Shaping a minibinder against 6-phosphogluconolactonase

The starting design is a helical minibinder of 94 residues that lies across a loop-rich face of a eukaryotic 6-phosphogluconolactonase.

Target sequence: MPTVYSFANGDALSSGLNSFVEKVSREAIADHGYLSVAISGGSLPKILSKELAHNKNVDFSKWHMFWADERCVAHDDADSNFLEVKKSLLDHIPQIPKDNIHPIHEAYAKAKDADKAAEEYEDQLKRFFNNQLPSFDLMLLGMGPDGHCCSLFPGHPLLQEHSRWVAPIVDSPKPPPERITLTFPVVNNSKLVVFVTAGDGKKDMVQKIIEEPQHEFPCQRVKPTHGQVYWFIDAAAAAKLRKESCSDYKL

Starting binder: MDDDFDDDFDDDDMESAYELFRRARDEYIRTLFGPGGRRTQEEFRRFNRWMNAVVRALMRRGYSYREAGSEVYDLAFLSPEESERSFFELFGRR

The predicted pose of the binder on its target:
């Protein structure tokens, strides 16, 4: 069962998430000298960065940043998840080494060659994780209102992917259609998966994922073999949850 | 049952862009919230074909692929009442 933390508003959510990420970063660095993090786009980077971008207690020089999914576009394209994270977070933390930032291969992305981009990204993961199945310290995911995470959409054949770490998609139902995505084998080998979800438009899907275990929405299939799942949500997204489905987060 | 997408979707039907959207949204909701919360691969492909038809109709009204596609997807998950209001607020200006 995932742990669900509901916050009164967006500021409280950002503050709680900042506190949690600081702790996770400190513990990972103390344990093995770095934090490996994979991140989604959408509203998540802005929620995360509000306090984190100015947090002096985090040693960002030890971070390695990857993307959980990415659009096949140039790094300066408005649709780039890299660009969104750069503007919201990376531009404010110059202590993170450029070599520790692991975006999609730009030339393949610009060419819309999702196959080559996915193969190259998997090669990046093989190099970083010593040819072992990636085990991210922290995976920060959004939830689509259809229950998708990464670019793993309800009904898509990629939900049955069991061997590839990174897969291409060329028929994403939301533009742009060409993307690369981490797959369930990688997501479910993570140490911590944190869903960050806000707003009234998410309340119906949040309720089904958390309180109706009989479904198989993509976010519901995130069940780390040796890790934990957390949900950091605001009151609007939590509005249909029973009180006992939520826990109090202690800063 | 006949699941041939092309029988009823024709991108020349500009006056019914909202009706195409409403049908696609209702089918999407029906297939998403069915038993087990699963969508078949054929239901996924059918949804994409319907949404592409809506997007093409909106592009004929002067919207870019990115504008039409992104907004239409986001609107599909609002309540029916808000979805209709927002559709006409976004696309009724051209």
């Amino acid at each position: 069962m995932p742990t669900v933390y509901s916050f009164a508003n967006g500021d409280a959510l950002s503050s709680g998430l900042n506190s949690f990420v600081e702790k996770v970063s400190r513990e990972a660095i103390a344990d093995h000298g770095y934090l490996s993090v994979a991140i989604s786009g959408g509203s998540l980077p802005k929620i995360l960065s509000k306090e984190l971008a100015h947090n002096k207690n985090v040693d960002f020089s030890k971070w390695h940043m990857f993307w959980a999914d990415e659009r096949c576009v140039a790094h300066d394209d408005a649709d780039s998840n890299f660009l969104e994270v750069k503007k919201s977070l990376l531009d404010h933390i110059p202590q993170i080494p450029k070599d520790n930032i692991h975006p999609i291969h730009e030339a393949y992305a610009k060419a819309k060659d999702a196959d080559k981009a996915a193969e190259e990204y998997e090669d990046q993961l093989k190099r970083f994780f010593n040819n072992q199945l990636p085990s991210f310290d922290l995976m920060l995911l959004g939830m689509g209102p259809d229950g998708h995470c990464c670019s793993l959409f309800p009904g898509h054949p990629l939900l049955q992917e069991h061997s590839r770490w990174v897969a291409p998609i060329v028929d994403s139902p939301k533009p742009p259609p060409e993307r690369i995505t981490l797959t369930f084998p990688v997501v479910n080998n993570s140490k911590l998966v944190v869903f960050v979800t806000a707003g009234d438009g998410k309340k119906d899907m949040v309720q089904k994922i958390i309180e109706e275990p009989q479904h198989e929405f993509p976010c519901q299939r995130v069940k780390p073999t040796h890790g934990q799942v957390y949900w950091f949500i605001d009151a609007a997204a939590a509005a249909k949850l029973r009180k006992e489905s939520c826990s109090d987060y202690k800063l | 049952m006949d699941d041939d997408f092309d029988d009823d979707f024709d991108d020349d039907d500009m006056e019914s862009a909202y009706e195409l959207f409403r049908r696609a949204r209702d089918e999407y909701i029906r297939t998403l919230f069915g038993p087990g919360g699963r969508r078949t691969q054929e239901e996924f492909r059918r949804f994409n074909r319907w949404m592409n038809a809506v997007v093409r109709a909106l592009m004929r009204r002067g919207y870019s692929y990115r504008e039409a596609g992104s907004e239409v997807y986001d609107l599909a998950f609002l309540s029916p009442e808000e979805s209709e209001r927002s559709f006409f607020e976004l696309f009724g200006r051209r």

The binder's second helix meets the target's Asp146, Met205 and Phe217. Its third helix sits near the target's Gly155, His156 and Asp171, while its fourth reaches Pro145, Asp146 and the stretch from Pro173 to Pro177. None of these binders was made or tested, and every structure and binding effect is a prediction.

What does Phe44Trp do, enlarging a binder ring that rests against the target's Gly155, His156, Asp171 and Pro173? It is predicted to weaken binding. Tryptophan keeps those neighbors, reaches the target's Phe153 and hydrogen bonds to Asp171, so the contacts do not explain the loss. The larger ring may simply fit less comfortably.

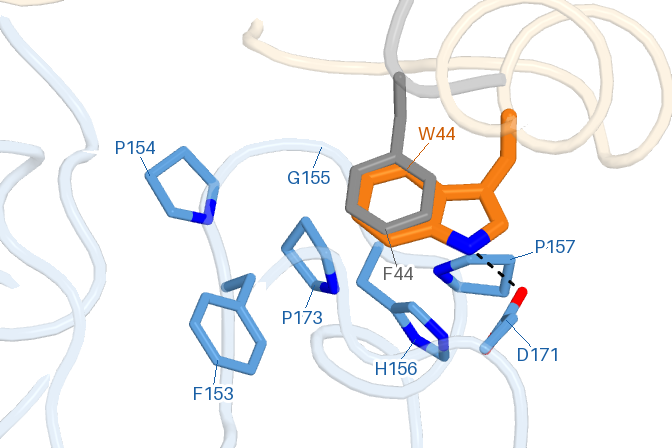
Phe44Trp near the target's Phe153, His156, Asp171 and Pro173, with the old side chain gray, the new one orange and target residues blue. Dashes in these pictures mark polar contacts in a single prediction; the text counts only contacts that most of the models share.

How does Arg38Ala fare, trimming a binder loop residue that only grazes the target's Glu216? Predicted binding is essentially unchanged, and the starting design stays. Alanine makes no lasting contact, and the binder's Arg39 loses touch with the target's Gly155. The arginine at 38 apparently contributes little.

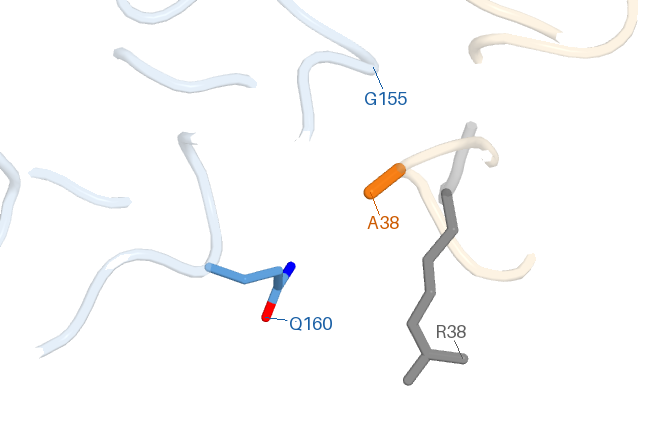
Arg38Ala with the target's Gly155 and Gln160, the old binder superimposed on the new pose.

What about Gly36Asn/Tyr73Glu, where the glycine brushes the target's His215 and Glu216, and the tyrosine hydrogen bonds to Asp146 while touching Pro173 and Lys174? This is expected to be a weaker binder. Asn36 gains a backbone hydrogen bond with the target's Glu216, and Glu73 forms a salt bridge with Lys174. The bond to Asp146 disappears, a plausible cost, though either mutation could be responsible.

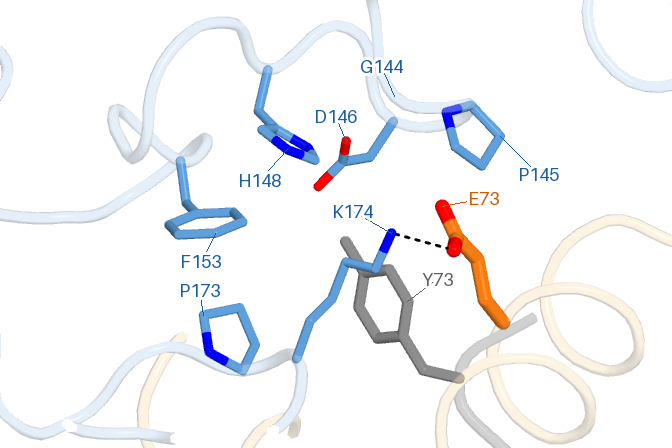
Tyr73Glu among the target's Pro145, Asp146, Pro173 and Lys174.

Suppose a trial makes Leu32Lys/Phe44Met/Phe77Val, replacing a leucine against the target's Asp146, Pro154 and Phe217, the ring beside His156, and a ring against Pro145 and Asp146. What follows? The combination is predicted to weaken binding. Lys32 finds no stable partner, Met44 retains only the target's Pro173, and Val77 keeps the old neighbors. Reduced nonpolar coverage is a likely cause, but the blame cannot be divided.

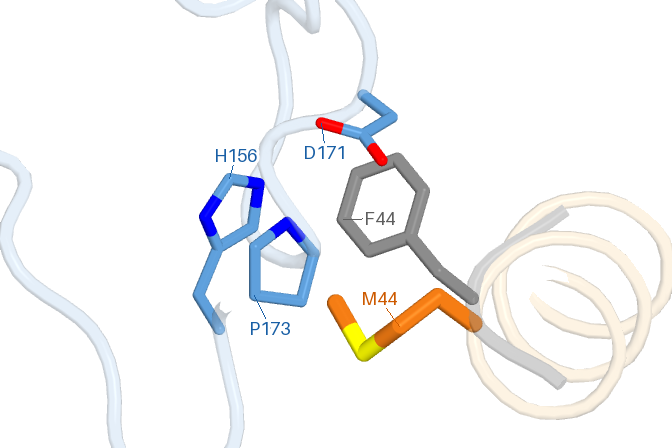
Phe44Met with the target's His156, Asp171 and Pro173, the old binder superimposed on the new pose.

Where does Gly36Phe/Tyr65His lead, changing the glycine near the target's Glu216 and a tyrosine lying against Pro175 and Pro177? A weaker binder is expected. Phe36 makes a backbone hydrogen bond with the target's Glu216, but His65 reaches only Pro175. Aromatic faces pair well with proline rings, so a smaller, more polar ring may cover them poorly, although the glycine replacement could also matter.

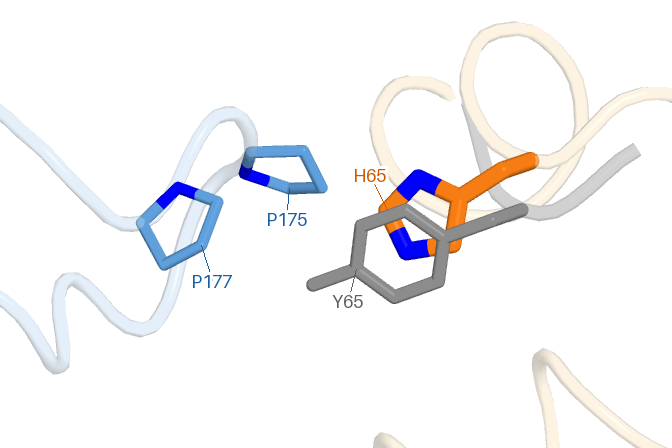
Tyr65His beside the target's Pro175 and Pro177.

What happens with Phe77Lys, which puts a positive charge where the binder's ring meets the target's Pro145 and Asp146? It is predicted to weaken binding sharply. No reliable bound arrangement emerges, so the lysine's contacts are unknown. Despite the nearby acid, this spot probably calls for a nonpolar surface.

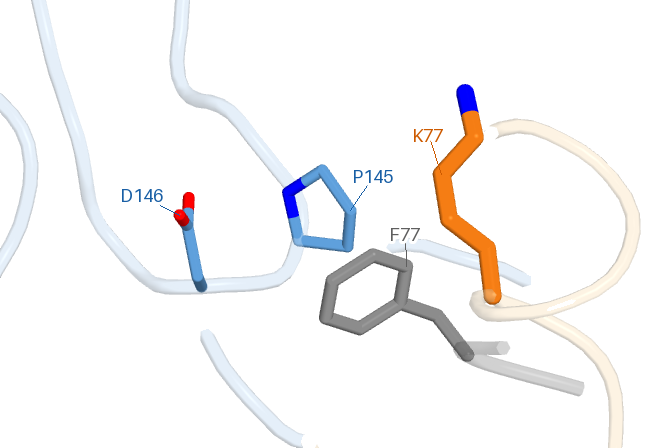
Phe77Lys with the target's Pro145 and Asp146.

How about Phe33Tyr/Phe44Tyr/Arg66Glu, altering a ring against the target's Met205, Lys208 and Phe217, the ring beside His156, and an arginine salt-bridged to the target's Asp77 and Asp79? Together they are predicted to weaken binding. Tyr33 loses the target's Met205, Tyr44 hydrogen bonds to the Asp171 backbone, and Glu66 sits close to Asp79. Repulsion between those two acids is one plausible contributor.

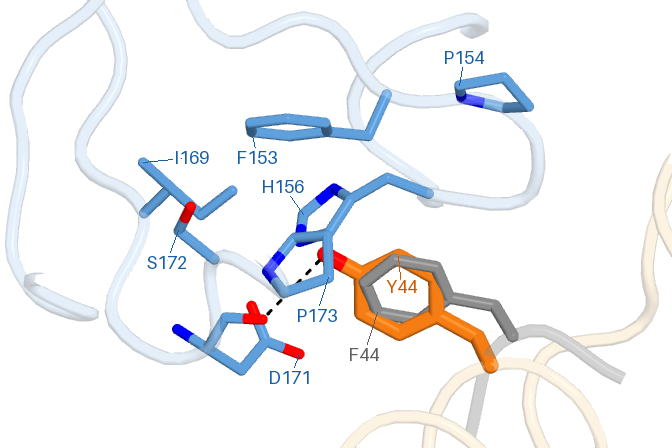
Phe44Tyr near the target's Phe153, His156, Asp171 and Pro173.

What comes of Arg39Ile, at a binder loop position touching the target's Pro154 and Gly155? It is predicted to strengthen binding and becomes the best design so far. Isoleucine touches the same two residues. Neither offers a charged partner for arginine, so a compact nonpolar side chain probably suits them better.

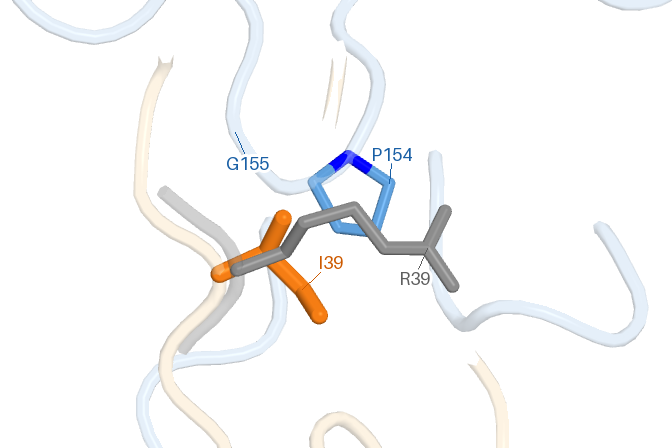
Arg39Ile against the target's Pro154 and Gly155.

With Ile39 carried forward, what does Phe77Val alone do to the contact with the target's Pro145 and Asp146? The result is expected to be a weaker binder. Valine touches both, but presumably covers less of them than the ring does. The binder's Tyr73 also settles against Asp146, while its Glu82 comes near the target's like-charged Asp200.

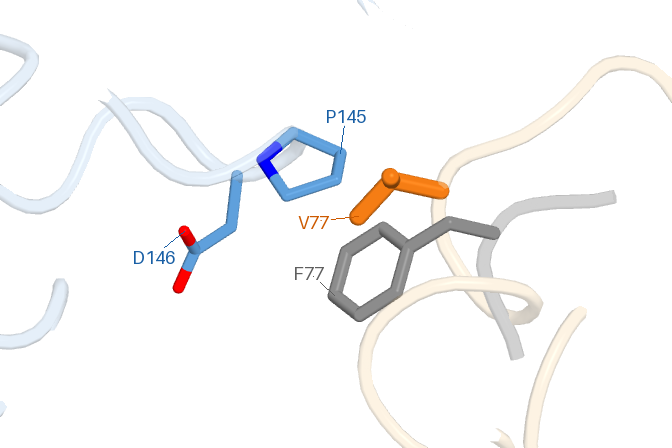
Phe77Val beside the target's Pro145 and Asp146.

What if Phe33Trp/Phe44Trp enlarges both the ring against the target's Met205 and Lys208 and the ring beside His156? The pair is predicted to weaken binding. Trp33 adds the target's Phe217, and Trp44 hydrogen bonds to the Pro154 backbone. The binder's Glu82 again approaches the target's Asp200. As in the earlier tryptophan trial, extra contacts need not mean a better fit.

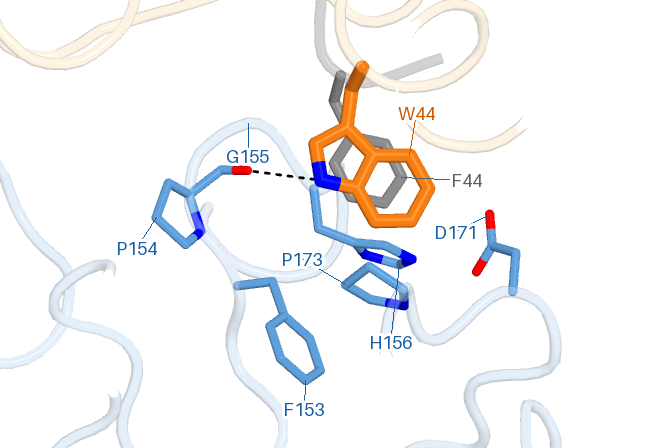
Phe44Trp with the target's Pro154, Gly155, His156, Asp171 and Pro173.

How does Arg38Ala/Ser70Leu turn out, given that the arginine now forms a salt bridge with the target's Glu216 and the serine only skims Pro175? This is expected to be a stronger binder, and both mutations are kept. Leu70 nestles against the target's Lys174 and Pro175, while Ala38 gives up the salt bridge. The binder's Arg66 also loses the target's Asp77, and its Tyr73 loses Pro173. New nonpolar contact may outweigh these losses, which fits the earlier neutral result for Arg38Ala, but the leucine is never tried alone.

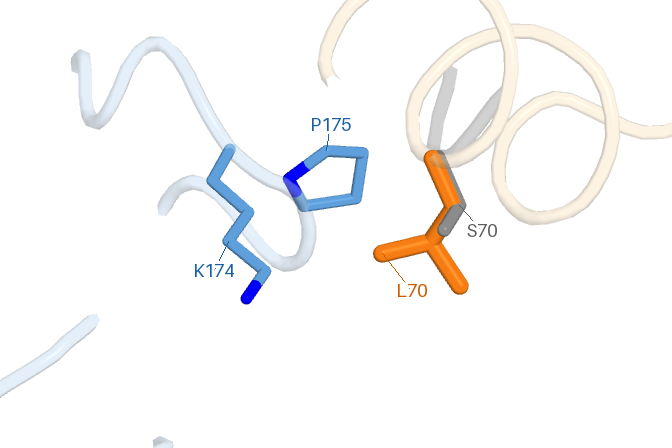
Ser70Leu beside the target's Lys174 and Pro175.

What is the effect of Phe47His/Trp50Lys/Phe88Arg, which replaces three aromatic binder residues that have no persistent contact with the target? The trio is predicted to strengthen binding and joins the best design so far. The new residues make no lasting contact either, so the interface offers no explanation. An effect on the binder's own fold or surface is possible.

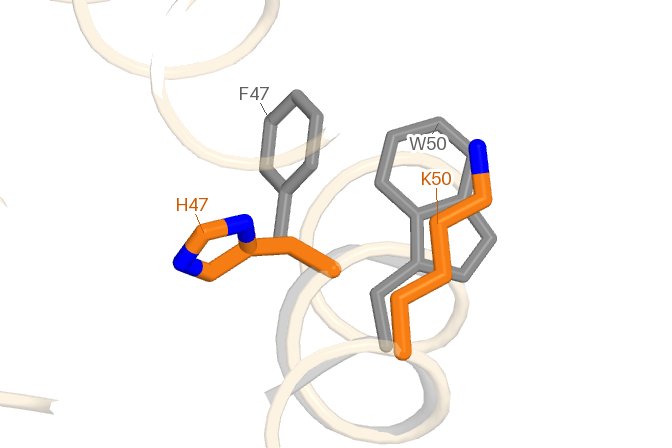
Phe47His and Trp50Lys, with no target residue close enough to be drawn.

What does Phe44Tyr/Tyr65His bring, changing the rings beside the target's His156 and against its Pro175 and Pro177? Here the change is predicted to weaken binding. Tyr44 hydrogen bonds to the target's Asp171 backbone, but His65 hardly reaches the two prolines, and the binder's Asn48 slips off Pro173. Thinner coverage of the prolines may be the cost, though neither mutation is isolated.

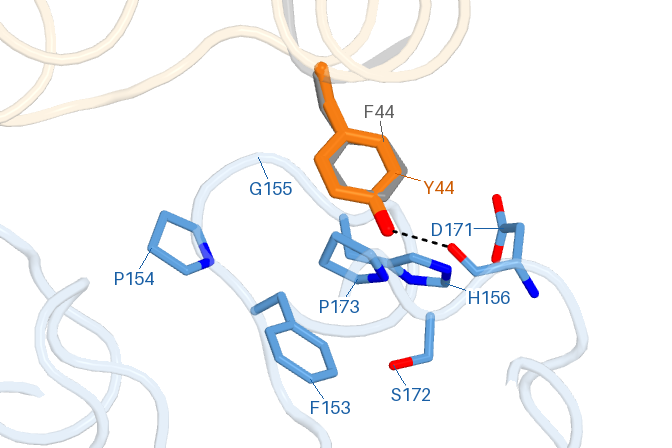
Phe44Tyr among the target's Gly155, His156, Asp171 and Pro173.

And Ile39Pro/Phe44Leu, replacing the isoleucine on the target's Pro154 and Gly155 and the ring spanning Gly155, His156, Asp171 and Pro173? A weaker binder is expected. Pro39 keeps only the target's Pro154, Leu44 keeps only Gly155 and His156, and the binder's Leu32 loses Met205. Both replacements seem too short to span their patches.

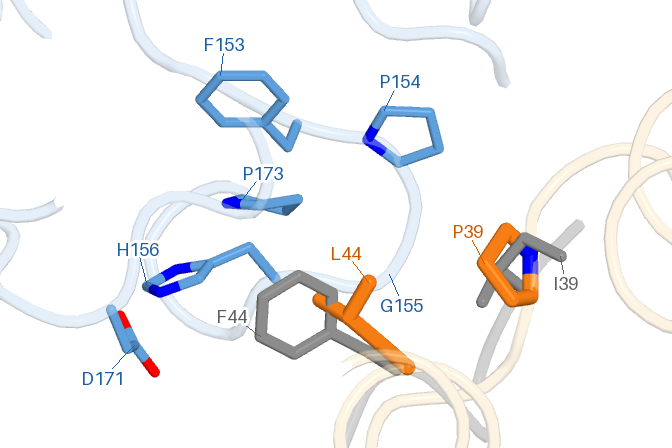
Ile39Pro and Phe44Leu near the target's Pro154, Gly155, His156 and Pro173.

What follows from Arg66Tyr/Phe77Trp, where the arginine pairs with the target's Asp79 and the phenylalanine rests on Pro145 and Asp146? The pair is predicted to weaken binding. Tyr66 trades the salt bridge for a hydrogen bond, and Trp77 keeps the same neighbors. The binder's Tyr65 and Leu70 both lose the target's Pro175, and Leu70 also loses Lys174, suggesting that the fourth helix sits less snugly.

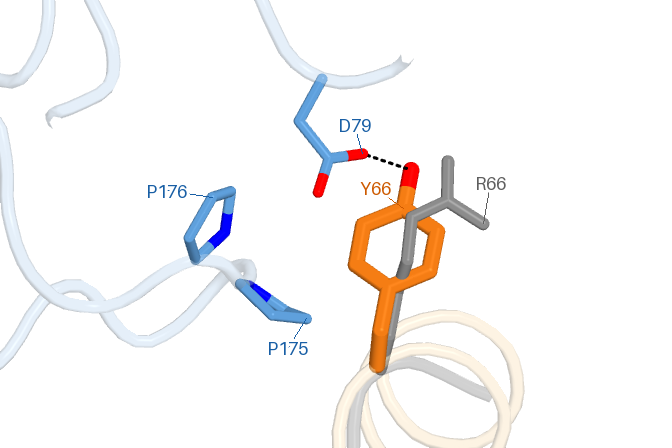
Arg66Tyr with the target's Asp79, Pro175 and Pro176.

How does Phe44Met/Tyr73Arg fare, removing the ring beside the target's His156 and the tyrosine that touches Pro145 and Lys174 and bonds to Asp146? It is expected to be a much weaker binder. Met44 holds only the target's Gly155 and His156, while Arg73 bonds to the Pro173 backbone instead of Asp146. The binder's Asn48 loses its bond to Asp171, and its Leu70 leaves Lys174. Disturbing two parts of the interface at once may account for the size of the drop.

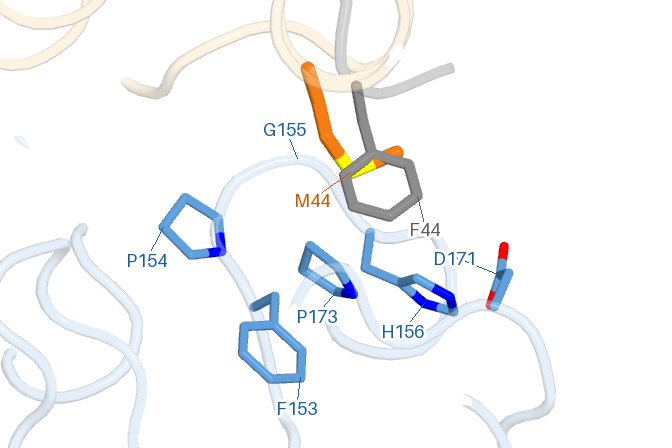
Phe44Met near the target's Gly155, His156, Asp171 and Pro173.

What does Tyr73Thr do by itself, keeping a hydroxyl but shortening the side chain that reaches the target's Pro145, Asp146 and Lys174? It is predicted to weaken binding. Threonine touches only Lys174, which also gains a salt bridge with the binder's Asp74. Tyrosine's ring probably both covers the surface and carries the hydroxyl out to Asp146, a bond that every replacement loses.

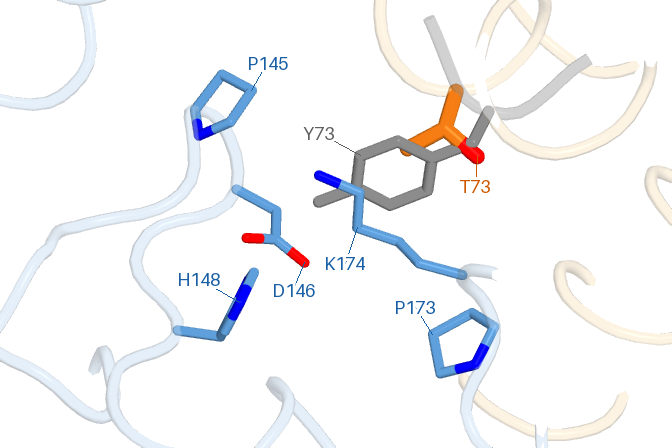
Tyr73Thr among the target's Pro145, Asp146, Pro173 and Lys174.

The best design overall carries Arg38Ala/Arg39Ile/Phe47His/Trp50Lys/Ser70Leu/Phe88Arg. It is expected to be a far stronger binder than the starting design, and its interface is modelled with confidence.

Final binder: MDDDFDDDFDDDDMESAYELFRRARDEYIRTLFGPGGAITQEEFRRHNRKMNAVVRALMRRGYSYREAGLEVYDLAFLSPEESERSFRELFGRR

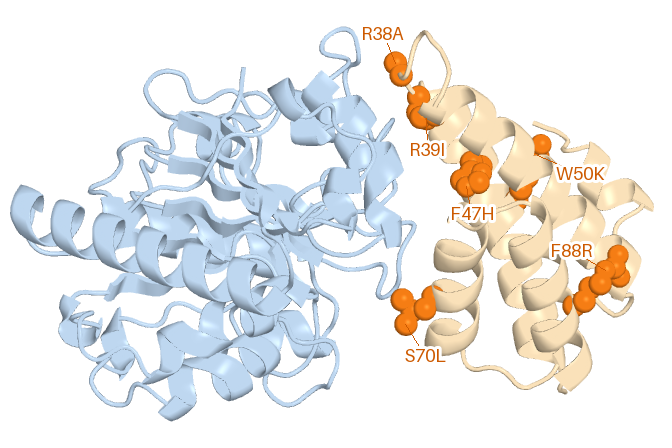
The final complex, with the target pale blue, the binder pale orange and side chains that differ from the start as orange spheres.

Against this target, the predictions favor well-fitted nonpolar side chains over proline-rich loops, supported by a few polar bonds. Single mutations give the clearest guidance for the binder: Phe77 against the target's Pro145 and Asp146, Tyr73 bonded to Asp146, Phe44 spanning Gly155 to Pro173, and Ile39 on Pro154 and Gly155.

Combined trials lend more tentative support to the binder's Leu32 and Phe33 near the target's Met205, Tyr65 and Leu70 along Lys174 to Pro177, and a positive Arg66 facing Asp79. The binder's Gln41 against Pro157 and Asn48 bonded to the Asp171 backbone complete the interface but are never varied.

The predictions disfavor a positive charge or a small side chain at binder position 77, losing the tyrosine at 73, and enlarging the ring at 44. Shorter side chains at 44, histidine at 65 and an acid at 66 appear only in combinations predicted to bind more weakly. An added hydrogen bond or salt bridge is, by itself, no sign of a better design.